User: The target is adenylyl-sulfate kinase from an unclassified Elusimicrobiota bacterium, possibly just one domain of it.

Target sequence: MKNGLIVWLTGLSGSGKSTIANIAVKKLKKANIKSEIIDGDAVRSLTTKHLKFSKSDISENNRIISDVCEEKRKYLDVVIVTVIAPFKEIRKEIRDRFGKLYKEVYVKASLDTVIKRDPKNLYEKARQGLIKNMIGFSKSVPYEAPDNPDLILDTERKEADELALDLKKFVTDSID

Starting binder: DKDIKKFKKLLKKLKNEGMTAEEILEYLKKNPEQLKQFIEYFGGSTDPAVQKVHLKRFLKKLQ

The two are predicted to dock like this:
Amino acid sequence: MKNGLIVWLTGLSGSGKSTIANIAVKKLKKANIKSEIIDGDAVRSLTTKHLKFSKSDISENNRIISDVCEEKRKYLDVVIVTVIAPFKEIRKEIRDRFGKLYKEVYVKASLDTVIKRDPKNLYEKARQGLIKNMIGFSKSVPYEAPDNPDLILDTERKEADELALDLKKFVTDSID
Amino acid sequence: DKDIKKFKKLLKKLKNEGMTAEEILEYLKKNPEQLKQFIEYFGGSTDPAVQKVHLKRFLKKLQ
């Protein structure tokens, strides 16, 4: 039974979390490091599917993801999470749960940058009023950037391939 | 929905009979229609870790 490292990628929608994580996991697997990505959106249950994204609903979804991390770390070397996880309070709760085997990675992009990229067309839909309570766009659901992340992946300074290499190196250094 | 209510009633019954989340998942695997209902109603995931987590959380709420 393993006790895998939890690598929690937090950042705005459109920041590149999934792109960077997918590239990094391919590199980790080539190095014989057992790793998987947990996509925060894929963990939702029917019981939370119909709820609006209140602070409590978002926090509860993040707790469910952390429960999945606990199950997966038993057989993986690294569990990588891609999730917005916008609130400092819930990220602190999860950090406290896993201790030294938790790494918080901030995938950094300004709101202006993610609006320009808008790869899922979500910010345009939010601007048009088709999406309510868009995290980081709506004042009611702010994104609270980490104060002291273990790693910053600045998507405005480096390309995804370079950042994925940085992430892979950080992960391998952390499991040693 | 009537199917969701009926399925949740089944899960309550199995818990009351003393079955663990692991035992309930094993039971559902032997009953393809019920496993399909579980997957559909608890998030659509075929990942065993995700399935176990959702079931454990549901059973805990029943207490």

Model: Every structure and binding outcome here is a computer prediction, not a measurement.

User: Binder R57 forms salt bridges with target E60 and D67 and rests on I64, while binder F42 grazes target S45. With F42Y+R57E, does the binder become less sticky?

Model: Yes, it is predicted to be less sticky. Y42 only brushes target S45, L46 and T47. E57 puts a negative charge beside E60 and D67, so repulsion probably replaces attraction.

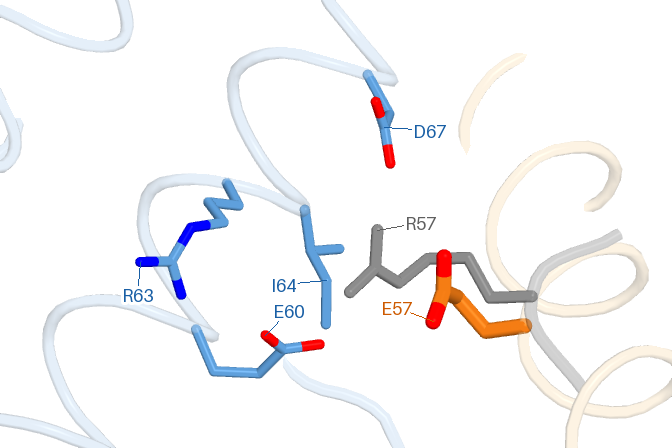
R57E beside target E60, R63, I64 and D67, with the old side chain gray, the new one orange and target residues blue. Each close-up shows one of several predicted models, with close polar atoms joined by dashes; the text follows the consensus of the predictions, so the two can differ.

User: Binder I39 has no lasting target contact, and V50 sits against target V68. Is binding better after I39K+V50I, or not?

Model: Better, the prediction says, and this becomes the best design so far. I50 reaches target A42 and V43 as well as V68, while K39 makes no lasting contact. Fuller hydrophobic packing is a plausible cause, though neither substitution is tried alone.

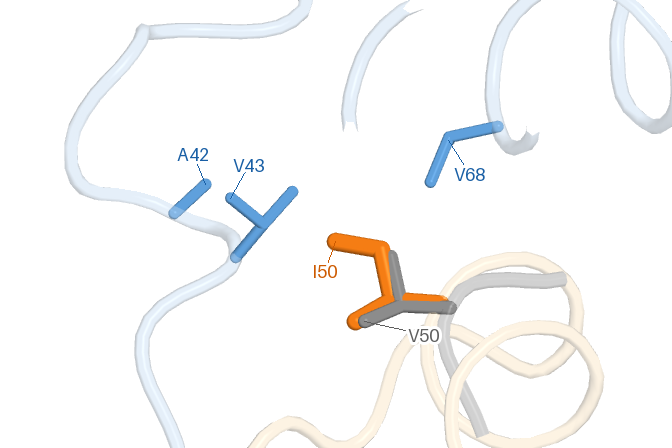
V50I with target A42, V43 and V68.

User: Now build on that design. Binder S45 grazes target A42, and R57 has its salt bridges. After S45T+R57M, how well does it bind?

Model: Probably less well than before. T45 has no stable contact. M57 still lies on target I64 but cannot pair with E60 or D67, suggesting that packing alone is not enough here.

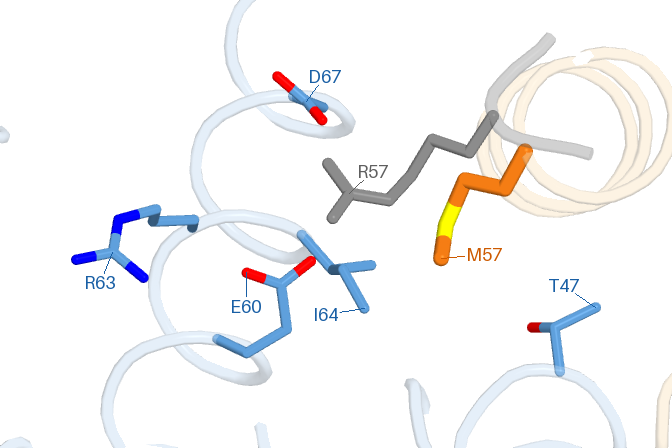
R57M with target T47, E60, R63, I64 and D67.

User: Binder F42 now leans on target T47, and R57 pairs with E60 and D67. Indicate whether F42I+R57M raises, lowers or preserves binding.

Model: It lowers predicted binding. I42 only skims target L46, and M57 again keeps I64 without the salt bridges. Losing that positive charge is the common thread in the weaker variants so far.

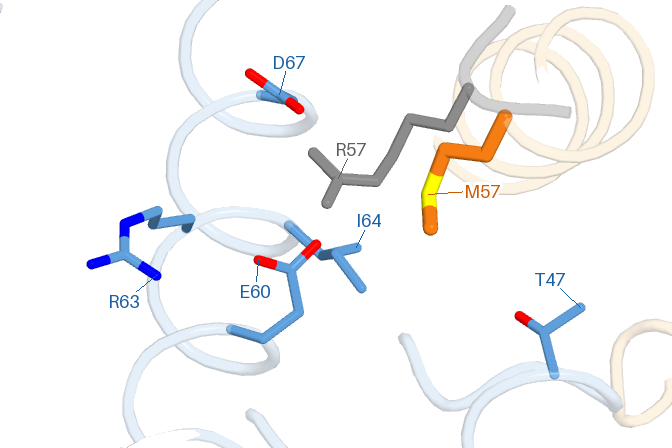
R57M, from the F42I+R57M variant, near target E60, I64 and D67.

User: Binder A49 nestles against target K72, and S45 lightly touches A42. Does S45V+A49Y hold the target more tightly?

Model: Seemingly not; its predicted grip loosens greatly. No reliable bound arrangement emerges, so the new contacts are unknown. Tyrosine may be too bulky for alanine's place against the target helix, but S45V could also contribute.

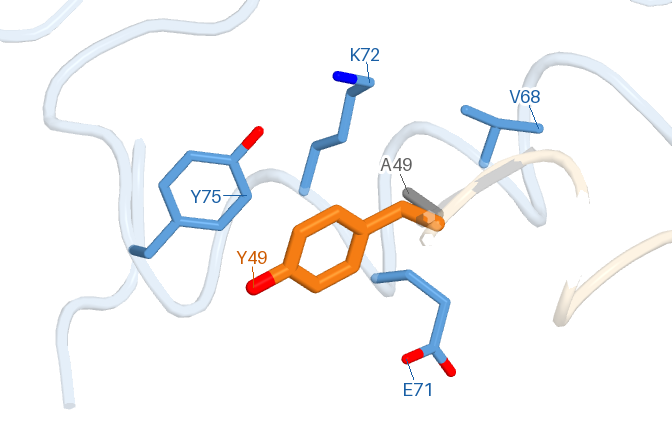
A49Y with target V68, E71, K72 and Y75.

User: Binder G43 skims target R44, S45 and L46. Binder D47 forms a salt bridge with target K72, close to the like-charged E36. Is G43E+D47E worth it?

Model: Probably not; binding is predicted to fall. E43 brushes target S45, L46 and K49, and E47 keeps the same charged neighbours, so the contacts explain little. The binder loop may need glycine's flexibility or aspartate's shorter reach.

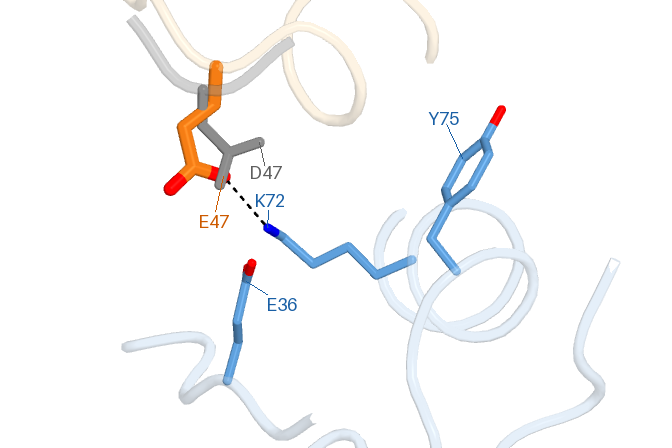
D47E with target E36, K72 and Y75.

User: Binder Y41 lies against target L46 and T47, with a backbone-to-backbone hydrogen bond to L46, and F42 leans on T47. Does Y41F+F42I make the binder less sticky?

Model: No, it is predicted to be about equally sticky, and the best design so far stays. F41 keeps the backbone bond and T47, while I42 grazes target R44, S45 and L46. The tyrosine hydroxyl seems dispensable, and tolerance of I42 here points to R57M as the problem in F42I+R57M.

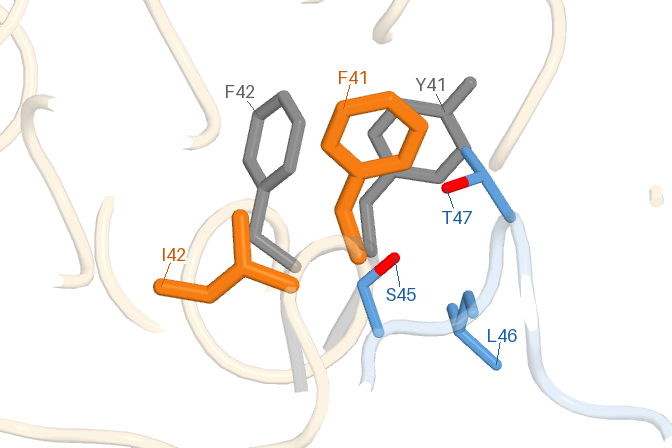
Y41F+F42I with target S45, L46 and T47.

User: Binder D47 pairs with target K72, and binder K56 pairs with target E71, near the positive K74. Is binding better after D47E+K56R, or not?

Model: Not better; it is predicted to be worse. Both salt bridges and the nearby like charges remain, leaving no clear explanation. D47E now appears in two weaker variants, though never alone.

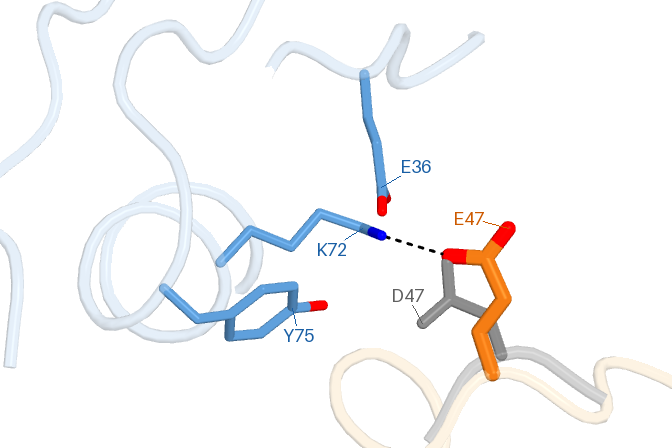
D47E, from the D47E+K56R variant, beside target E36, K72 and Y75.

User: Binder Y41 and F42 lie along target L46 and T47, K52 pairs with E71, and R57 with E60 and D67. After Y41F+F42Y+K52F+R57K, how well does it bind?

Model: Probably far less well, and the model cannot place the binder reliably. Phenylalanine cannot form K52's salt bridge, and lysine may span two acids less well than arginine, but the blame cannot be divided.

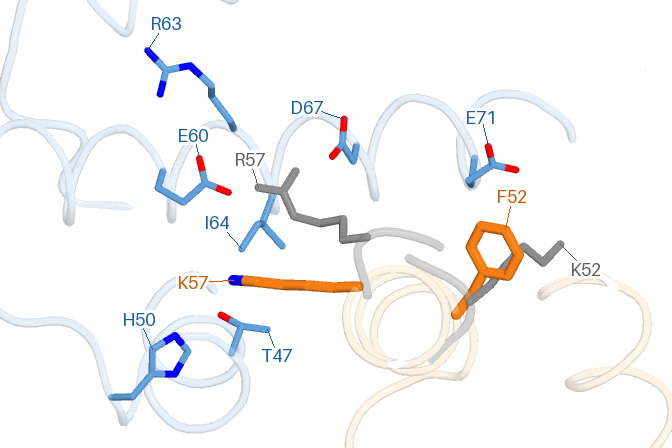
R57K and K52F with target residues including E60, I64, D67 and E71.

User: Binder F42 touches target T47, I50 touches A42, V43 and V68, K52 pairs with E71, and V53 rests on D67 and V68. Does F42W+I50Y+K52R+V53L raise, lower or preserve binding?

Model: It sharply lowers predicted binding, leaving no trustworthy contacts to read. Every new side chain is larger, so crowding is plausible, especially at binder positions 50 and 53, which share target V68.

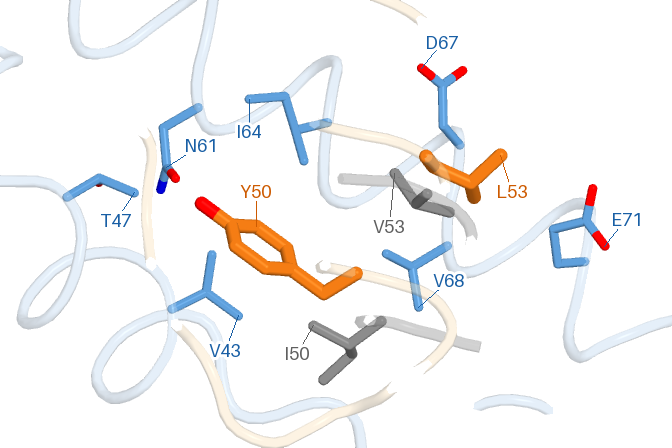
I50Y and V53L with target residues including V43, I64, D67 and V68.

User: Take binder F42, on target T47, and V53, on D67 and V68. Does F42A+V53M hold on more tightly?

Model: Seemingly not; the predicted grip is far looser, and the binder's placement is uncertain. Alanine removes most of the side chain at 42, which may matter. As with V53L, a longer side chain at 53 may also fit poorly against the target helix.

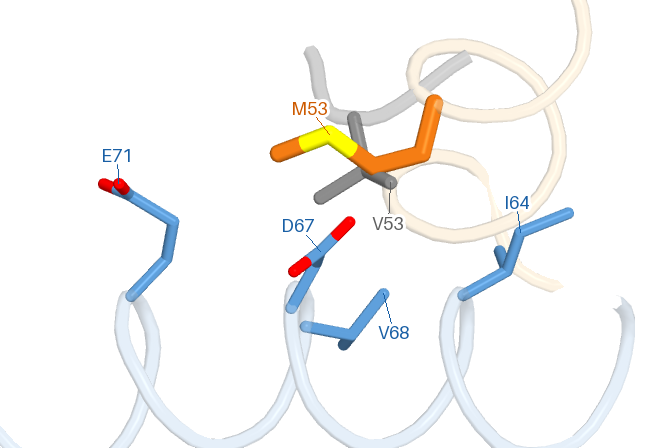
V53M with target I64, D67, V68 and E71.

User: Binder H54 hydrogen-bonds to the backbone of target V43 and touches S45. Binder K56 pairs with target E71, near K74. Is H54F+K56M worth it?

Model: Probably, yes. A gain in binding is predicted, making this the best design so far. F54 settles against target L46, T47 and I64, while M56 only grazes E71. The binder shifts: its S45 meets target L46 and its K52 lies against E71, nearer K74, while Y41 loses its backbone bond and I50 leaves A42 and V43. Burying a nonpolar ring may outweigh the lost polar bonds, though K56M could share the credit.

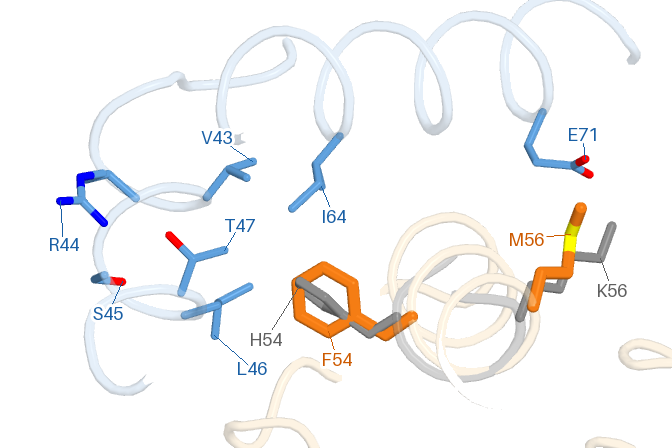
H54F+K56M with target residues including V43, L46, T47, I64 and E71.

User: In that new design, binder I4 and F7 sit in the first helix without lasting target contacts. Does I4V+F7I make it less sticky?

Model: No, predicted stickiness is about the same, so this is not carried forward. Both new residues stay off the interface, which probably explains it. Binder V53 loses a contact with target E71 at no evident cost.

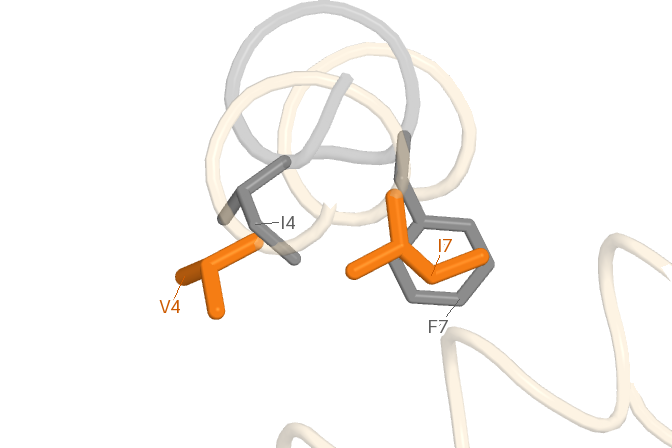
I4V+F7I, with no target residue close enough to draw.

User: Binder N16 and E23 are in the first two helices, and G44 and T46 are in the loop before the last. None steadily touches the target. Is binding better after N16D+E23Q+G44Q+T46D, or not?

Model: Better, yes, as predicted, and this is now the best design so far. Only Q44 reaches the target, brushing L46, and binder V53 loses its contact with E71. The contacts do not explain the gain; an effect on the loop's shape is only a guess.

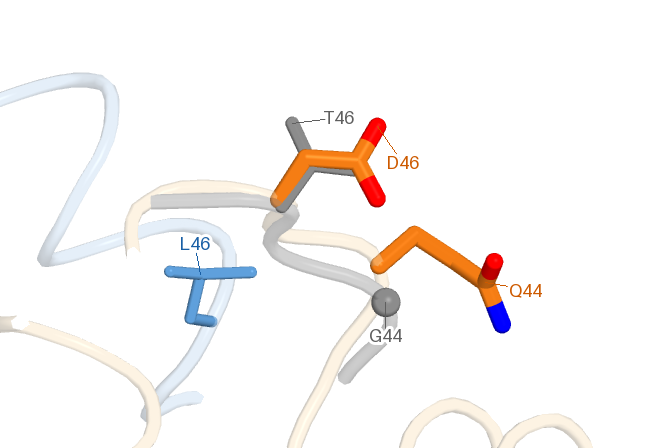
G44Q and T46D with target L46.

User: In that design, binder E40 has a hydrogen bond to target K49 involving the backbone, and A49 sits against target K72. After E40P+A49P, how well does it bind?

Model: Probably far less well. P40 loses that bond and only skims target T48. P49 touches K72 and Y75, and binder I50 picks up target L46. Proline lacks a backbone NH and restricts geometry, so it may distort either binder helix despite the added contacts.

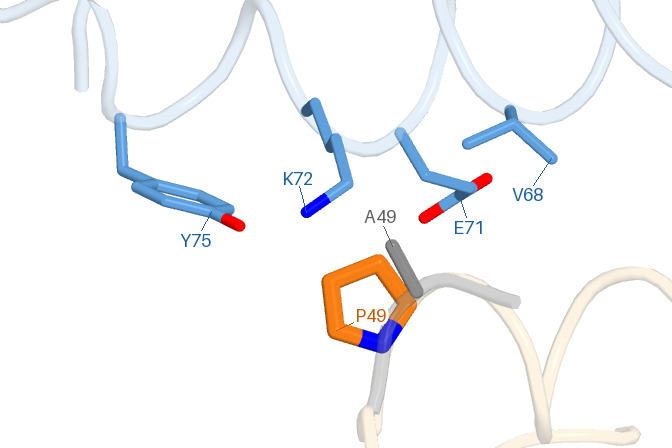
A49P with target V68, E71, K72 and Y75.

User: Binder L14 and E26, in the first two helices, lack stable target contacts. Does L14F+E26A raise, lower or preserve binding?

Model: It roughly preserves predicted binding and is not adopted. Neither new residue engages the target, which likely explains the indifference.

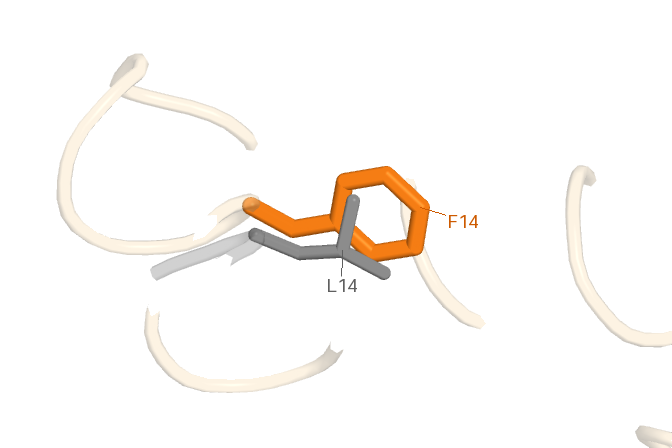
L14F, with no target residue near enough to show.

User: Binder K6 and K36 also have no lasting target contact. Does K6R+K36R hold on more tightly?

Model: Seemingly not; its predicted grip stays similar, and the best design so far stands. Both arginines keep the charge and stay off the interface, so little changes for the target.

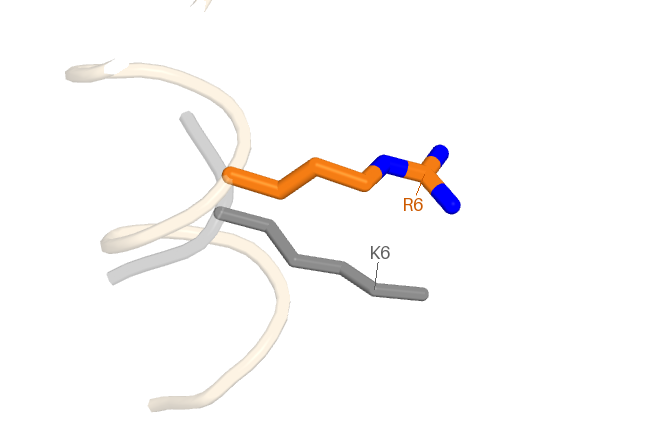
K6R, with no target residue within drawing range.

User: Which design is best overall, and what does this target want?

Model: The best carries I39K+V50I, H54F+K56M and N16D+E23Q+G44Q+T46D. It is predicted to bind far better than the start, with a confidently modelled interface.

Final binder: DKDIKKFKKLLKKLKDEGMTAEQILEYLKKNPEQLKQFKEYFGQSDDPAIQKVFLMRFLKKLQ

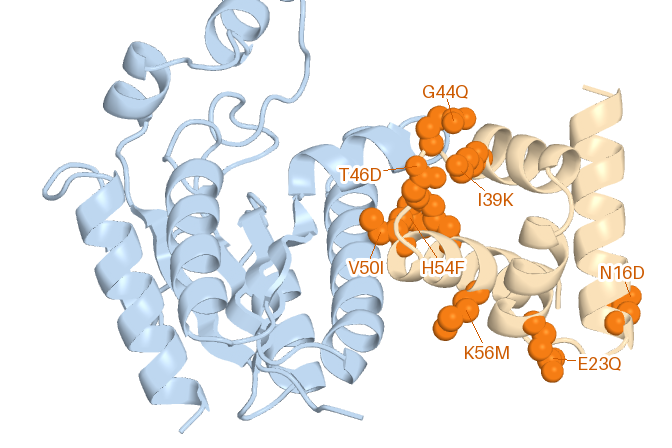
The final complex, with the target pale blue, the binder pale orange and side chains that differ from the start as orange spheres.

The predictions favor an interface carried by the binder's last helix. Arginine at 57 pairs with target E60 and D67 and covers I64. Phenylalanine at 54 lies on L46, T47 and I64. Compact nonpolar residues fit along the target helix: alanine at 49 against K72, isoleucine at 50 on V68, and valine at 53 on D67 and V68. Lysine at 52 pairs with E71, whereas a second salt bridge to it from 56 appears unnecessary. Just before this helix, binder D47 pairs with target K72, S45 touches L46, and E40 hydrogen-bonds to K49.

They disfavor replacing R57, particularly with an acidic or neutral residue, enlarging 49 or 53, putting tyrosine at 50, lengthening D47, and placing prolines at 40 and 49. These substitutions all come in combinations, so each warning is an inference.